Antibody substitutions against ribosomal protein uS17

The target was the bacterial small ribosomal subunit protein uS17: MSERGFNRTIKGVVVSNKMDKTIVIRAERLVKHPVFHKYTRKHVKYMVHDEKNECKVGDTVIVMESRPLSRLKRWRMLRIVAKAE

The starting antibody Fv, numbered sequentially along each chain, was: VH: DVQLQESGPSLVKPSQTLSLTCSVTGDSDDSGVWSWIRKFPGNRLEYMGYVTFLGGADYNPSLKSRISITRDTSKNQYYLDLNSVTTEDTATYYCANFNLDYWGQGTLVTVSA VL: DIVLTQSPATLSVTPGNSVSLSCRASQSIKKAVHWYQQKSHESPRLLIKYTSTRASGIPSRFRGRGRGTRFRLSINSVETEDFGMYFCQQVEELWVTFGGGTKLEIK

Predicted structure:
């Protein structure tokens, strides 16, 4: 990362592609438990714009943060890095 | 269809800034992220960096102190500036979309005194 | 960075014969390999995506395979239009890298 204004990216696995130009991915986050003050891994889902409808469930993708495309859709698909096995 | 065209000088002197323009025409519906790539005389390809639809950019660490990639959305153009060039920057320069399935024709830039 | 090593550097073949080009990655990239062809005076052209999927319009004589760190591009019955440079590319990471290329030339 070299400049301010760089868009955040995340890597996740496609868990749904049922809607037109929209996928849901699951990504892992490290979160601190509010009571026990220990870090745990949680899976977070993101609604992602897939303009070409090219993603399938099980694909691993890199997505980039963008301006809101709808109420819940704030990410764009950039690259499929692995096709589902 | 997407078409990309590089333009700029073919000869640049050492220590100067190499400045290139990429013009994009046609139905561009990729992620809105555009790349610069160069090919050295020995056929080595180097990914230089990209600029996003929000105007942010990121660069190859080997070039980070010398490179700037910017865009002008109203003209559908994006730009490469490479400062303080040496003869080792002689290469064919390409613009492309982020996933590299659309490439410009390339422009040879020679750095020579 | 992920280093891709292509071999051989130059491969001479008589049209009609088949060839296989090698790409080795410095660490596992699963199947995240693309292959490009570049003929003289042309831009690189995407041939194969994700190890084995041909890009649109690519003839079936081009085939890719591999997994992990070792990948191959095969060209069955090489035609005269196939001579040129071939590059592998990793797309496992956000920052992509290319192999050094294999020049396919007429024997």
């Amino acid at each position: 990362m070299s400049e301010r204004g760089f868009n955040r990216t995340i890597k996740g696995v496609v868990v749904s592609n049922k809607m037109d130009k929209t996928i849901v991915i699951r990504a892992e986050r490290l979160v601190k438990h509010p009571v026990f003050h220990k870090y745990t891994r949680k899976h977070v889902k993101y609604m992602v714009h897939d303009e070409k409808n090219e993603c399938k469930v099980g694909d691993t993708v890199i997505v980039m943060e963008s301006r809101p495309l709808s109420r819940l859709k704030r990410w764009r698909m950039l690259r499929i890095v692995a096709k589902a096995e | 269809d997407v078409q990309l065209q590089e333009s700029g000088p073919s000869l640049v002197k050492p220590s100067q800034t190499l400045s290139l323009t990429c013009s994009v025409t046609g139905d561009s519906d990729d992620s809105g992220v555009w790349s610069w790539i160069r090919k050295f005389p020995g056929n080595r390809l180097e990914y230089m960096g990209y600029v996003t639809f929000l105007g942010g950019a990121d660069y190859n660490p080997s070039l980070k102190s010398r490179i700037s990639i910017t865009r002008d959305t109203s003209k559908n153009q994006y730009y490469l500036d490479l400062n303080s060039v040496t003869t080792e920057d002689t290469a064919t320069y390409y613009c492309a979309n982020f996933n590299l399935d659309y490439w410009g024709q390339g422009t040879l830039v020679t750095v020579s005194a | 960075d992920i280093v891709l090593t292509q071999s051989p550097a130059t491969l001479s073949v008589t049209p009609g014969n088949s060839v296989s080009l090698s790409c080795r990655a410095s660490q596992s990239i699963k199947k995240a390999v693309h292959w490009y062809q570049q003929k003289s005076h042309e831009s690189p052209r995407l041939l194969i995506k994700y190890t084995s999927t041909r890009a649109s319009g690519i003839p079936s004589r081009f085939r890719g395979r591999g997994r992990g760190t070792r990948f191959r591009l095969s060209i069955n019955s090489v035609e005269t239009e196939d001579f040129g440079m071939y590059f592998c590319q990793q797309v496992e990471e956000l920052w992509v890298t290319f192999g050094g290329g294999t020049k396919l030339e007429i024997k």

All structures and binding outcomes here are predictions drawn from modeled complexes, and none was measured.

Candidate 1. Light V91I was evaluated against the starting design, and the predicted verdict was strongly beneficial. In CDR-L3, the valine had rested against target R79. Isoleucine kept that contact, reached target V81 as well, and made a backbone hydrogen bond to R79. It is branched like valine but one carbon longer, so it probably filled a little spare room beside this target strand and helped seat the loop against it. This design became the incumbent.

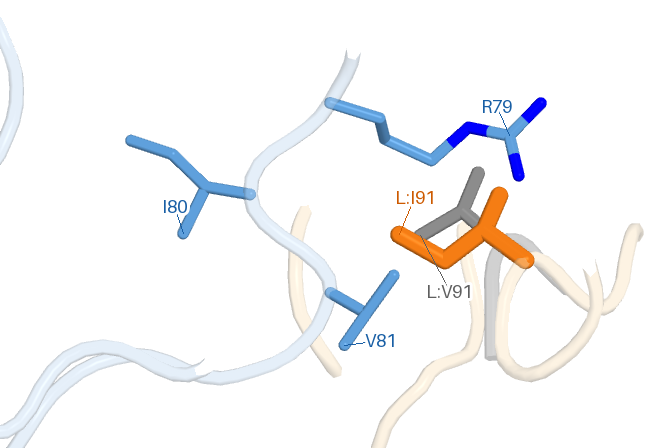
Light V91I is shown with target R79, I80 and V81, with the old side chain in gray, the new one in orange and the target residues in blue. Each close-up shows one of several predicted models, with close polar atoms joined by dashes; the text counts only contacts that most of the models share.

Candidate 2. Given light Y50L, the model expected essentially unaltered binding. The CDR-L2 tyrosine had hydrogen-bonded to the backbone of target I80 and lain against I80, V81 and K83. Leucine retained V81 and K83 but gave up I80, and elsewhere heavy D29 lost contact with target K52. A sizable nonpolar side chain apparently served about as well here without the hydrogen bond. The incumbent kept its tyrosine.

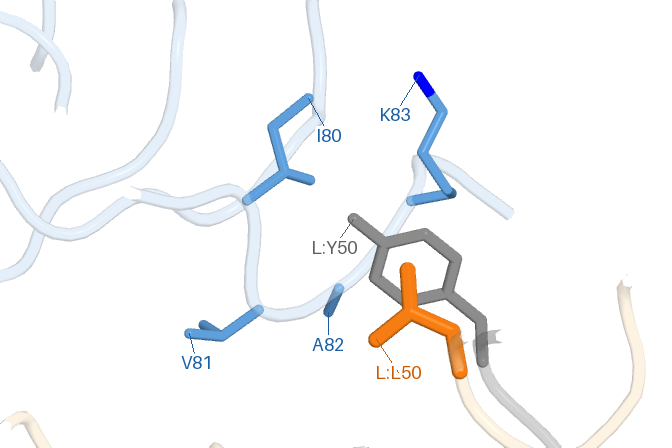
Light Y50L is shown with target I80, V81, A82 and K83.

Candidate 3. Engineered into the incumbent, heavy D30T/A57T with light L94E greatly loosened predicted binding. Light L94, in CDR-L3, had touched target T9 and made a backbone hydrogen bond to target R79. The glutamate lost both and lay against target I62, a nonpolar partner that cannot offset its charge. Heavy position 30 lost its faint contact with target K52, while heavy position 57 went from grazing target S2 to grazing G5 and F6. The whole pose shifted, so the glutamate was only one possible cause. All three substitutions were dropped.

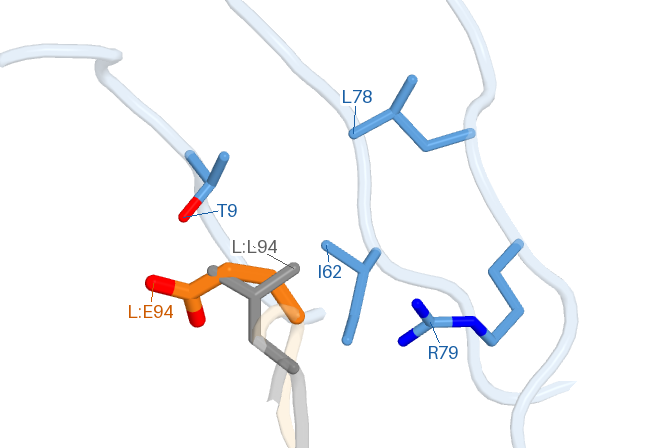
Light L94E is shown with target T9, I62, L78 and R79.

Candidate 4. For light A32S/E92L, the computed verdict was beneficial. In CDR-L1, alanine had only brushed target V81, whereas serine hydrogen-bonded to its backbone, adding a polar link with very little bulk. In CDR-L3, leucine gave up the glutamate's salt bridge to target K11, but kept the backbone hydrogen bond to that residue and added nonpolar contact with V81. Light Y50 lost its own V81 contact, and light L94 lost its backbone bond to target R79. The new grip on V81 plausibly outweighed these losses, though neither substitution could be credited separately. Both were carried into the new incumbent.

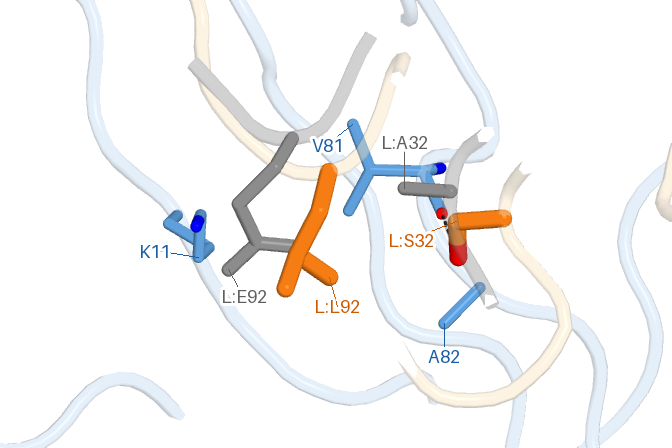
Light A32S/E92L is shown with target K11, V81 and A82.

Candidate 5. Given light S32L, the model expected sharply diminished binding. It could not place the antibody on the target with any confidence, so there were no reliable new contacts to read. Leucine lacks the hydroxyl with which serine had bonded to the backbone of target V81, and it is much larger. Since alanine had been accommodated here without a hydroxyl, crowding seemed the likelier explanation. Serine stayed.

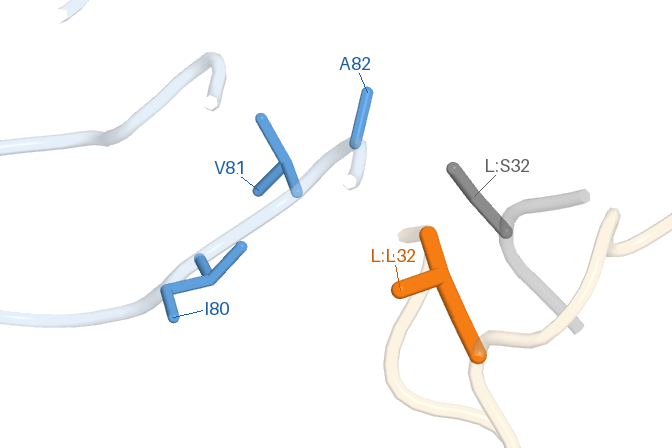
Light S32L is shown with target I80, V81 and A82.

Candidate 6. Introduced into the incumbent, light V96P loosened binding in the model. Both valine and proline made only glancing contact with target R79, and light L94 even regained its backbone hydrogen bond to R79. The contacts therefore did not explain the decline. Proline restricts the backbone and removes an amide hydrogen, which may have been unfavorable at this end of CDR-L3. Valine was retained.

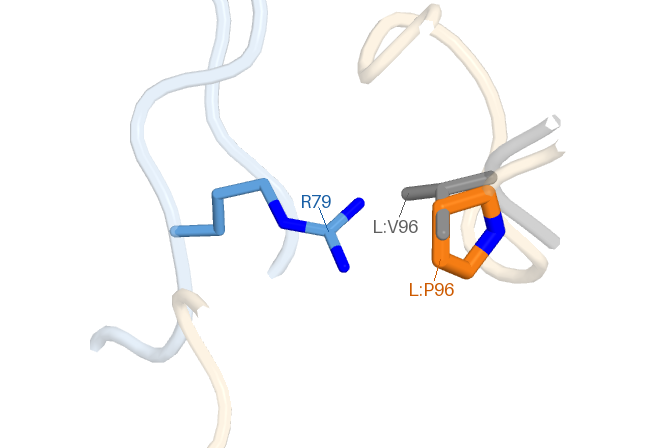
Light V96P is shown with target R79.

Candidate 7. Heavy S31K/A57S/D58N received a favorable predicted verdict. In CDR-H2, the aspartate at 58 had scarcely reached target N7, but asparagine settled against it and hydrogen-bonded to its backbone. An amide can donate a hydrogen bond where a charged carboxylate cannot, which may have suited this loop. Serine at 57 preserved the backbone bond to N7 that alanine had made. In CDR-H1, position 31 exchanged a faint contact with target L78 for a lysine lying against target R76, despite their like charges. Light I91 and L94 also recovered backbone bonds to target R79. The benefit belonged to the three substitutions as a group, and this design became the incumbent.

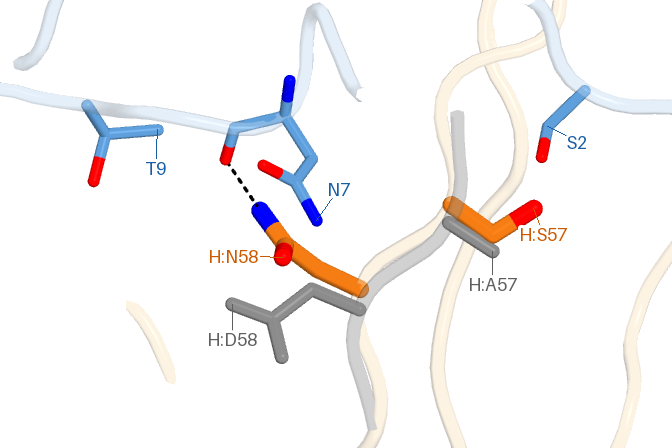
Heavy A57S/D58N is shown with target S2, N7 and T9.

Candidate 8. With heavy G55Q and light S32N, the model expected greatly diminished binding. The CDR-H2 glycine had been marginally in touch with target E3, and glutamine found no lasting partner. The light asparagine kept the hydrogen bond to the backbone of target V81 and added close contact with that residue. However, light I91 lost V81, and light E93 lost the salt bridge it had been making with target K11. The larger residue at light 32 may have displaced its neighbors, or the heavy loop may have needed glycine's flexibility. Neither substitution was kept.

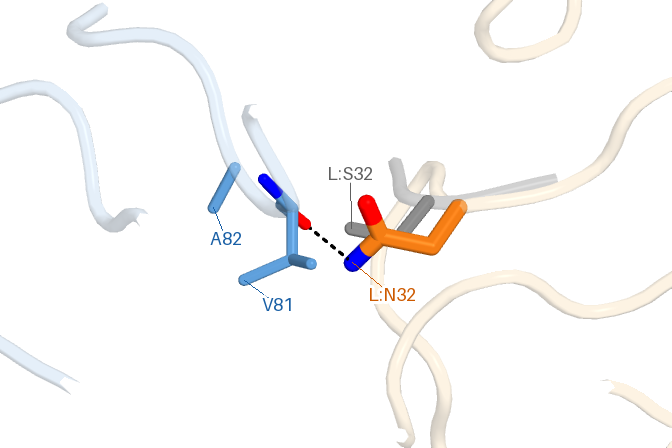
Light S32N is shown with target V81 and A82.

Candidate 9. Built into the incumbent, heavy F98Y preserved predicted binding at about the same level. The CDR-H3 phenylalanine had rested on target L78 and R79. Tyrosine did the same and added a hydrogen bond to R79, but heavy S57 lost its backbone bond to target N7, and light I91 lost its packing against R79. Either aromatic ring seemed to fit, with the added bond perhaps offset by those losses. Phenylalanine remained.

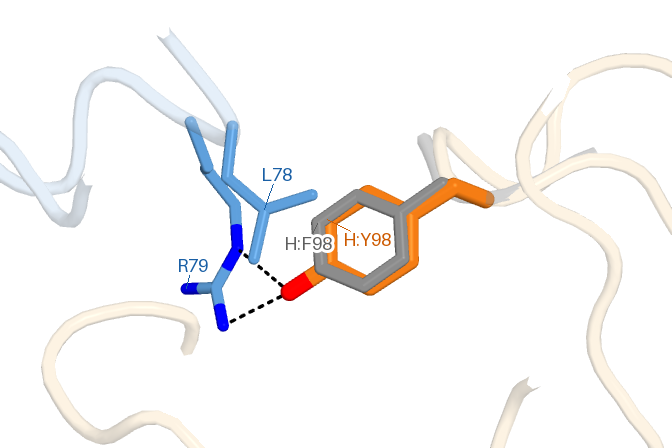
Heavy F98Y is shown with target L78 and R79.

Candidate 10. For light L94Y/V96T, the predicted verdict was strongly detrimental. Tyrosine reproduced the leucine's contact with target I62 and its backbone bond to target R79, while threonine lost the valine's slight contact with R79. Other losses appeared elsewhere: light I91 no longer bonded to R79, and heavy N58 let go of target N7. A bulkier residue at 94 or a more polar one at 96 might have unsettled CDR-L3, but the local contacts explained little. The incumbent stood.

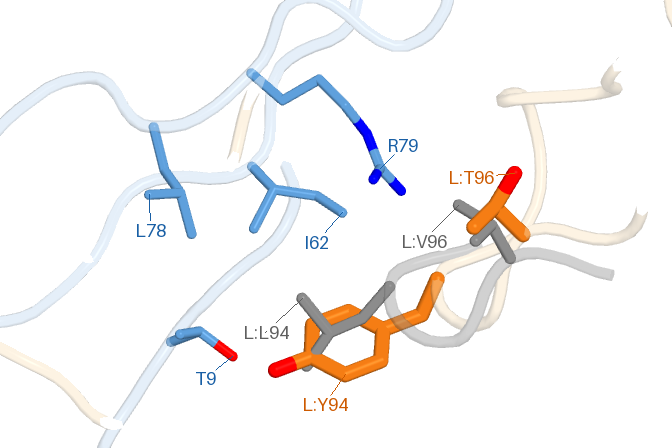
Light L94Y/V96T is shown with target T9, I62, L78 and R79.

Candidate 11. Given heavy Y50E/N58D and light Y50F, the model expected much weaker binding. Heavy Y50, in CDR-H2, had skimmed target T9 and L78, and glutamate made no stable contact. Heavy D58 traded the asparagine's hold on target N7 for a salt bridge with target R4. Light F50 lost the hydrogen bond to target I80 but lay along I80 through K83. Heavy K31 moved from target R76 to a salt bridge with target E54, while heavy S57 and light I91 lost their backbone bonds to target N7 and R79, respectively. The new charge pairs apparently did not compensate for the disturbed anchors, and the set was discarded.

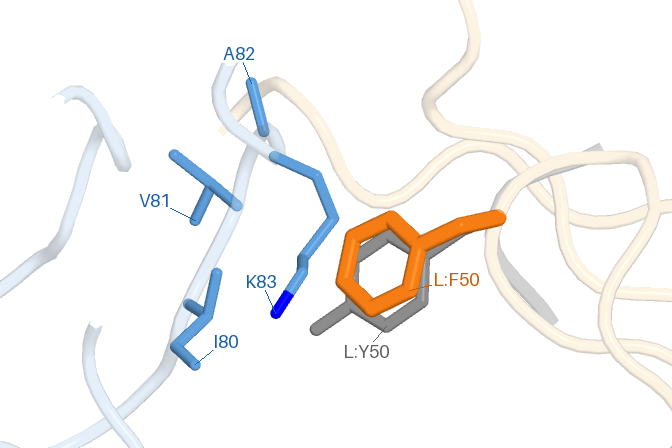
Light Y50F is shown with target I80, V81, A82 and K83.

Candidate 12. Placed in the incumbent, heavy L54E/S57A left modeled binding roughly intact. The CDR-H2 leucine had covered target F6, M64, S66 and R67. Glutamate gave up the nonpolar F6 and M64, but stayed against S66 and R67, hydrogen-bonding to S66 and to the R67 backbone. Alanine at 57 lost the backbone bond to target N7, while heavy V33 picked up target M64. This part of the target offered both oily and polar partners, and the exchange appeared to come out even. The incumbent was unchanged.

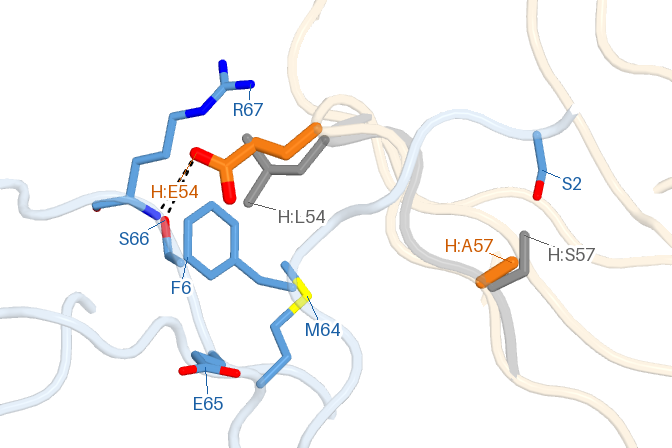
Heavy L54E/S57A is shown with target S2, F6, M64, E65, S66 and R67.

Candidate 13. Heavy F98T with light S32Y drew a strongly unfavorable computed verdict. The antibody adopted a different pose. Heavy position 98 left target L78 and R79 for K11 and V81, while light position 32 left target V81 to contact L78 and bond to its backbone. Removing a ring from one site and forcing one into another, previously held by a small residue, plausibly undid the original fit, although the two effects could not be separated. Both substitutions were rejected.

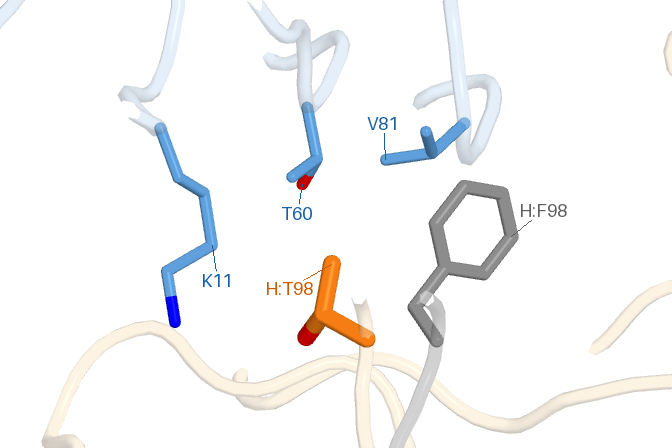
Heavy F98T is shown with target K11, T60 and V81, with the old binder laid onto the new pose.

Candidate 14. Given light Y50V/E93Q, the model expected severely diminished binding. Valine lost the tyrosine's hydrogen bond to target I80 and only grazed I80 and K83. Glutamine kept the backbone bond to target R79 but, being neutral, lost the salt bridge to target K11. Leucine had been tolerated at light 50, so valine may simply have been too short, or the missing charge at light 93 may have mattered more. The incumbent kept both residues.

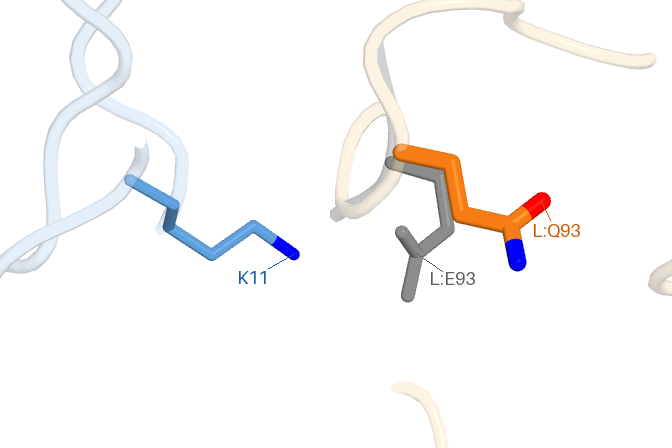
Light E93Q is shown with target K11.

Candidate 15. Engineered into the incumbent, heavy D29Q with light Y50F was predicted to preserve binding. Neither residue at heavy 29, in CDR-H1, had a persistent target partner. Phenylalanine lost the hydrogen bond to target I80, yet still lay against I80 and K83 and added A82, while light I91 lost its packing against target R79. As with leucine, the tyrosine hydroxyl appeared dispensable. This also suggested that the heavy substitutions had caused the decline in candidate 11. With no clear gain, the incumbent stayed.

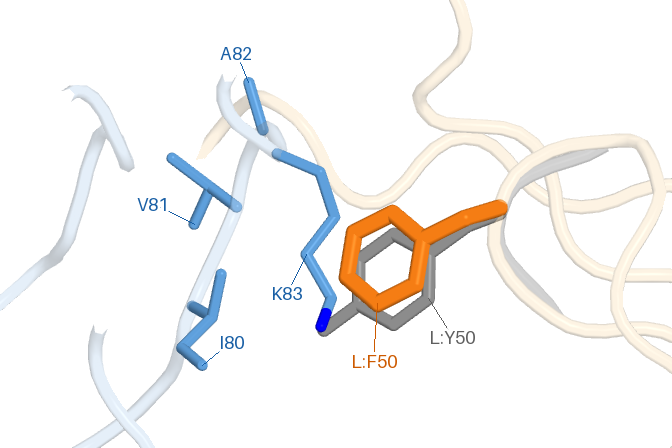
Light Y50F is shown with target I80, V81, A82 and K83.

Candidate 16. For heavy N58D/F98L, the predicted verdict was detrimental. Aspartate lost the hydrogen bond to the backbone of target N7 and kept only a faint contact there. Leucine held target L78 but no longer reached R79 as the ring had. Light I91 also lost its hold on R79, and heavy L54 lost target F6. Weakening at both N7 and R79 offered a reasonable explanation, without showing which substitution cost more. Neither was adopted.

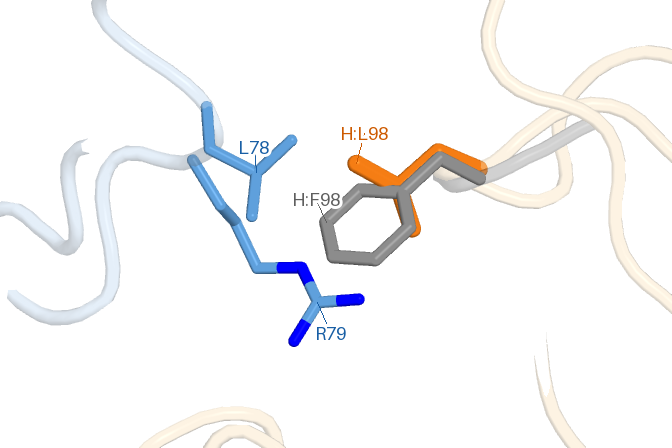
Heavy F98L is shown with target L78 and R79.

The best design overall was candidate 7, carrying heavy S31K/A57S/D58N and light A32S/V91I/E92L. It had a confidently modeled interface and was predicted to bind far better than the start.

Its sequence was: VH: DVQLQESGPSLVKPSQTLSLTCSVTGDSDDKGVWSWIRKFPGNRLEYMGYVTFLGGSNYNPSLKSRISITRDTSKNQYYLDLNSVTTEDTATYYCANFNLDYWGQGTLVTVSA VL: DIVLTQSPATLSVTPGNSVSLSCRASQSIKKSVHWYQQKSHESPRLLIKYTSTRASGIPSRFRGRGRGTRFRLSINSVETEDFGMYFCQQILELWVTFGGGTKLEIK

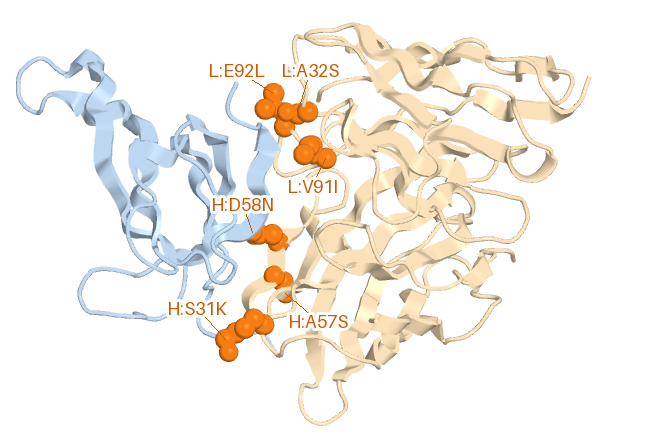
The whole final complex is shown with the target in pale blue, the binder in pale orange and the side chains that differ from the start as orange spheres.

The predictions favored a binder that gripped the target strand from L78 to V81 with both nonpolar side chains and backbone hydrogen bonds. Isoleucine at light 91, against target R79 and V81, gave the only gain traceable to a single substitution. Around it, the model preferred an aromatic ring at heavy 98, a small serine at light 32, and leucine at light 94 against target I62. Light 50 accepted tyrosine, phenylalanine or leucine beside target I80 to K83.

The favored design also paired light E93 with target K11 and light R67 with target E85, while leucine at light 92 kept a backbone bond to K11. On the heavy side, neutral N58 and the backbone of S57 held target N7, and T52, F53 and L54 covered target M64, with position 54 also tolerating glutamate in the pair tested.

The predictions argued against bulk at light 32 and proline at light 96. More tentatively, because these substitutions came in groups, they disfavored losing the ring at heavy 98, placing acids at heavy 50, heavy 58 or light 94, replacing heavy G55, and shortening light 50 while neutralizing light 93. An added hydrogen bond or salt bridge brought no predicted gain when existing contacts with target N7 and R79 were lost along the way.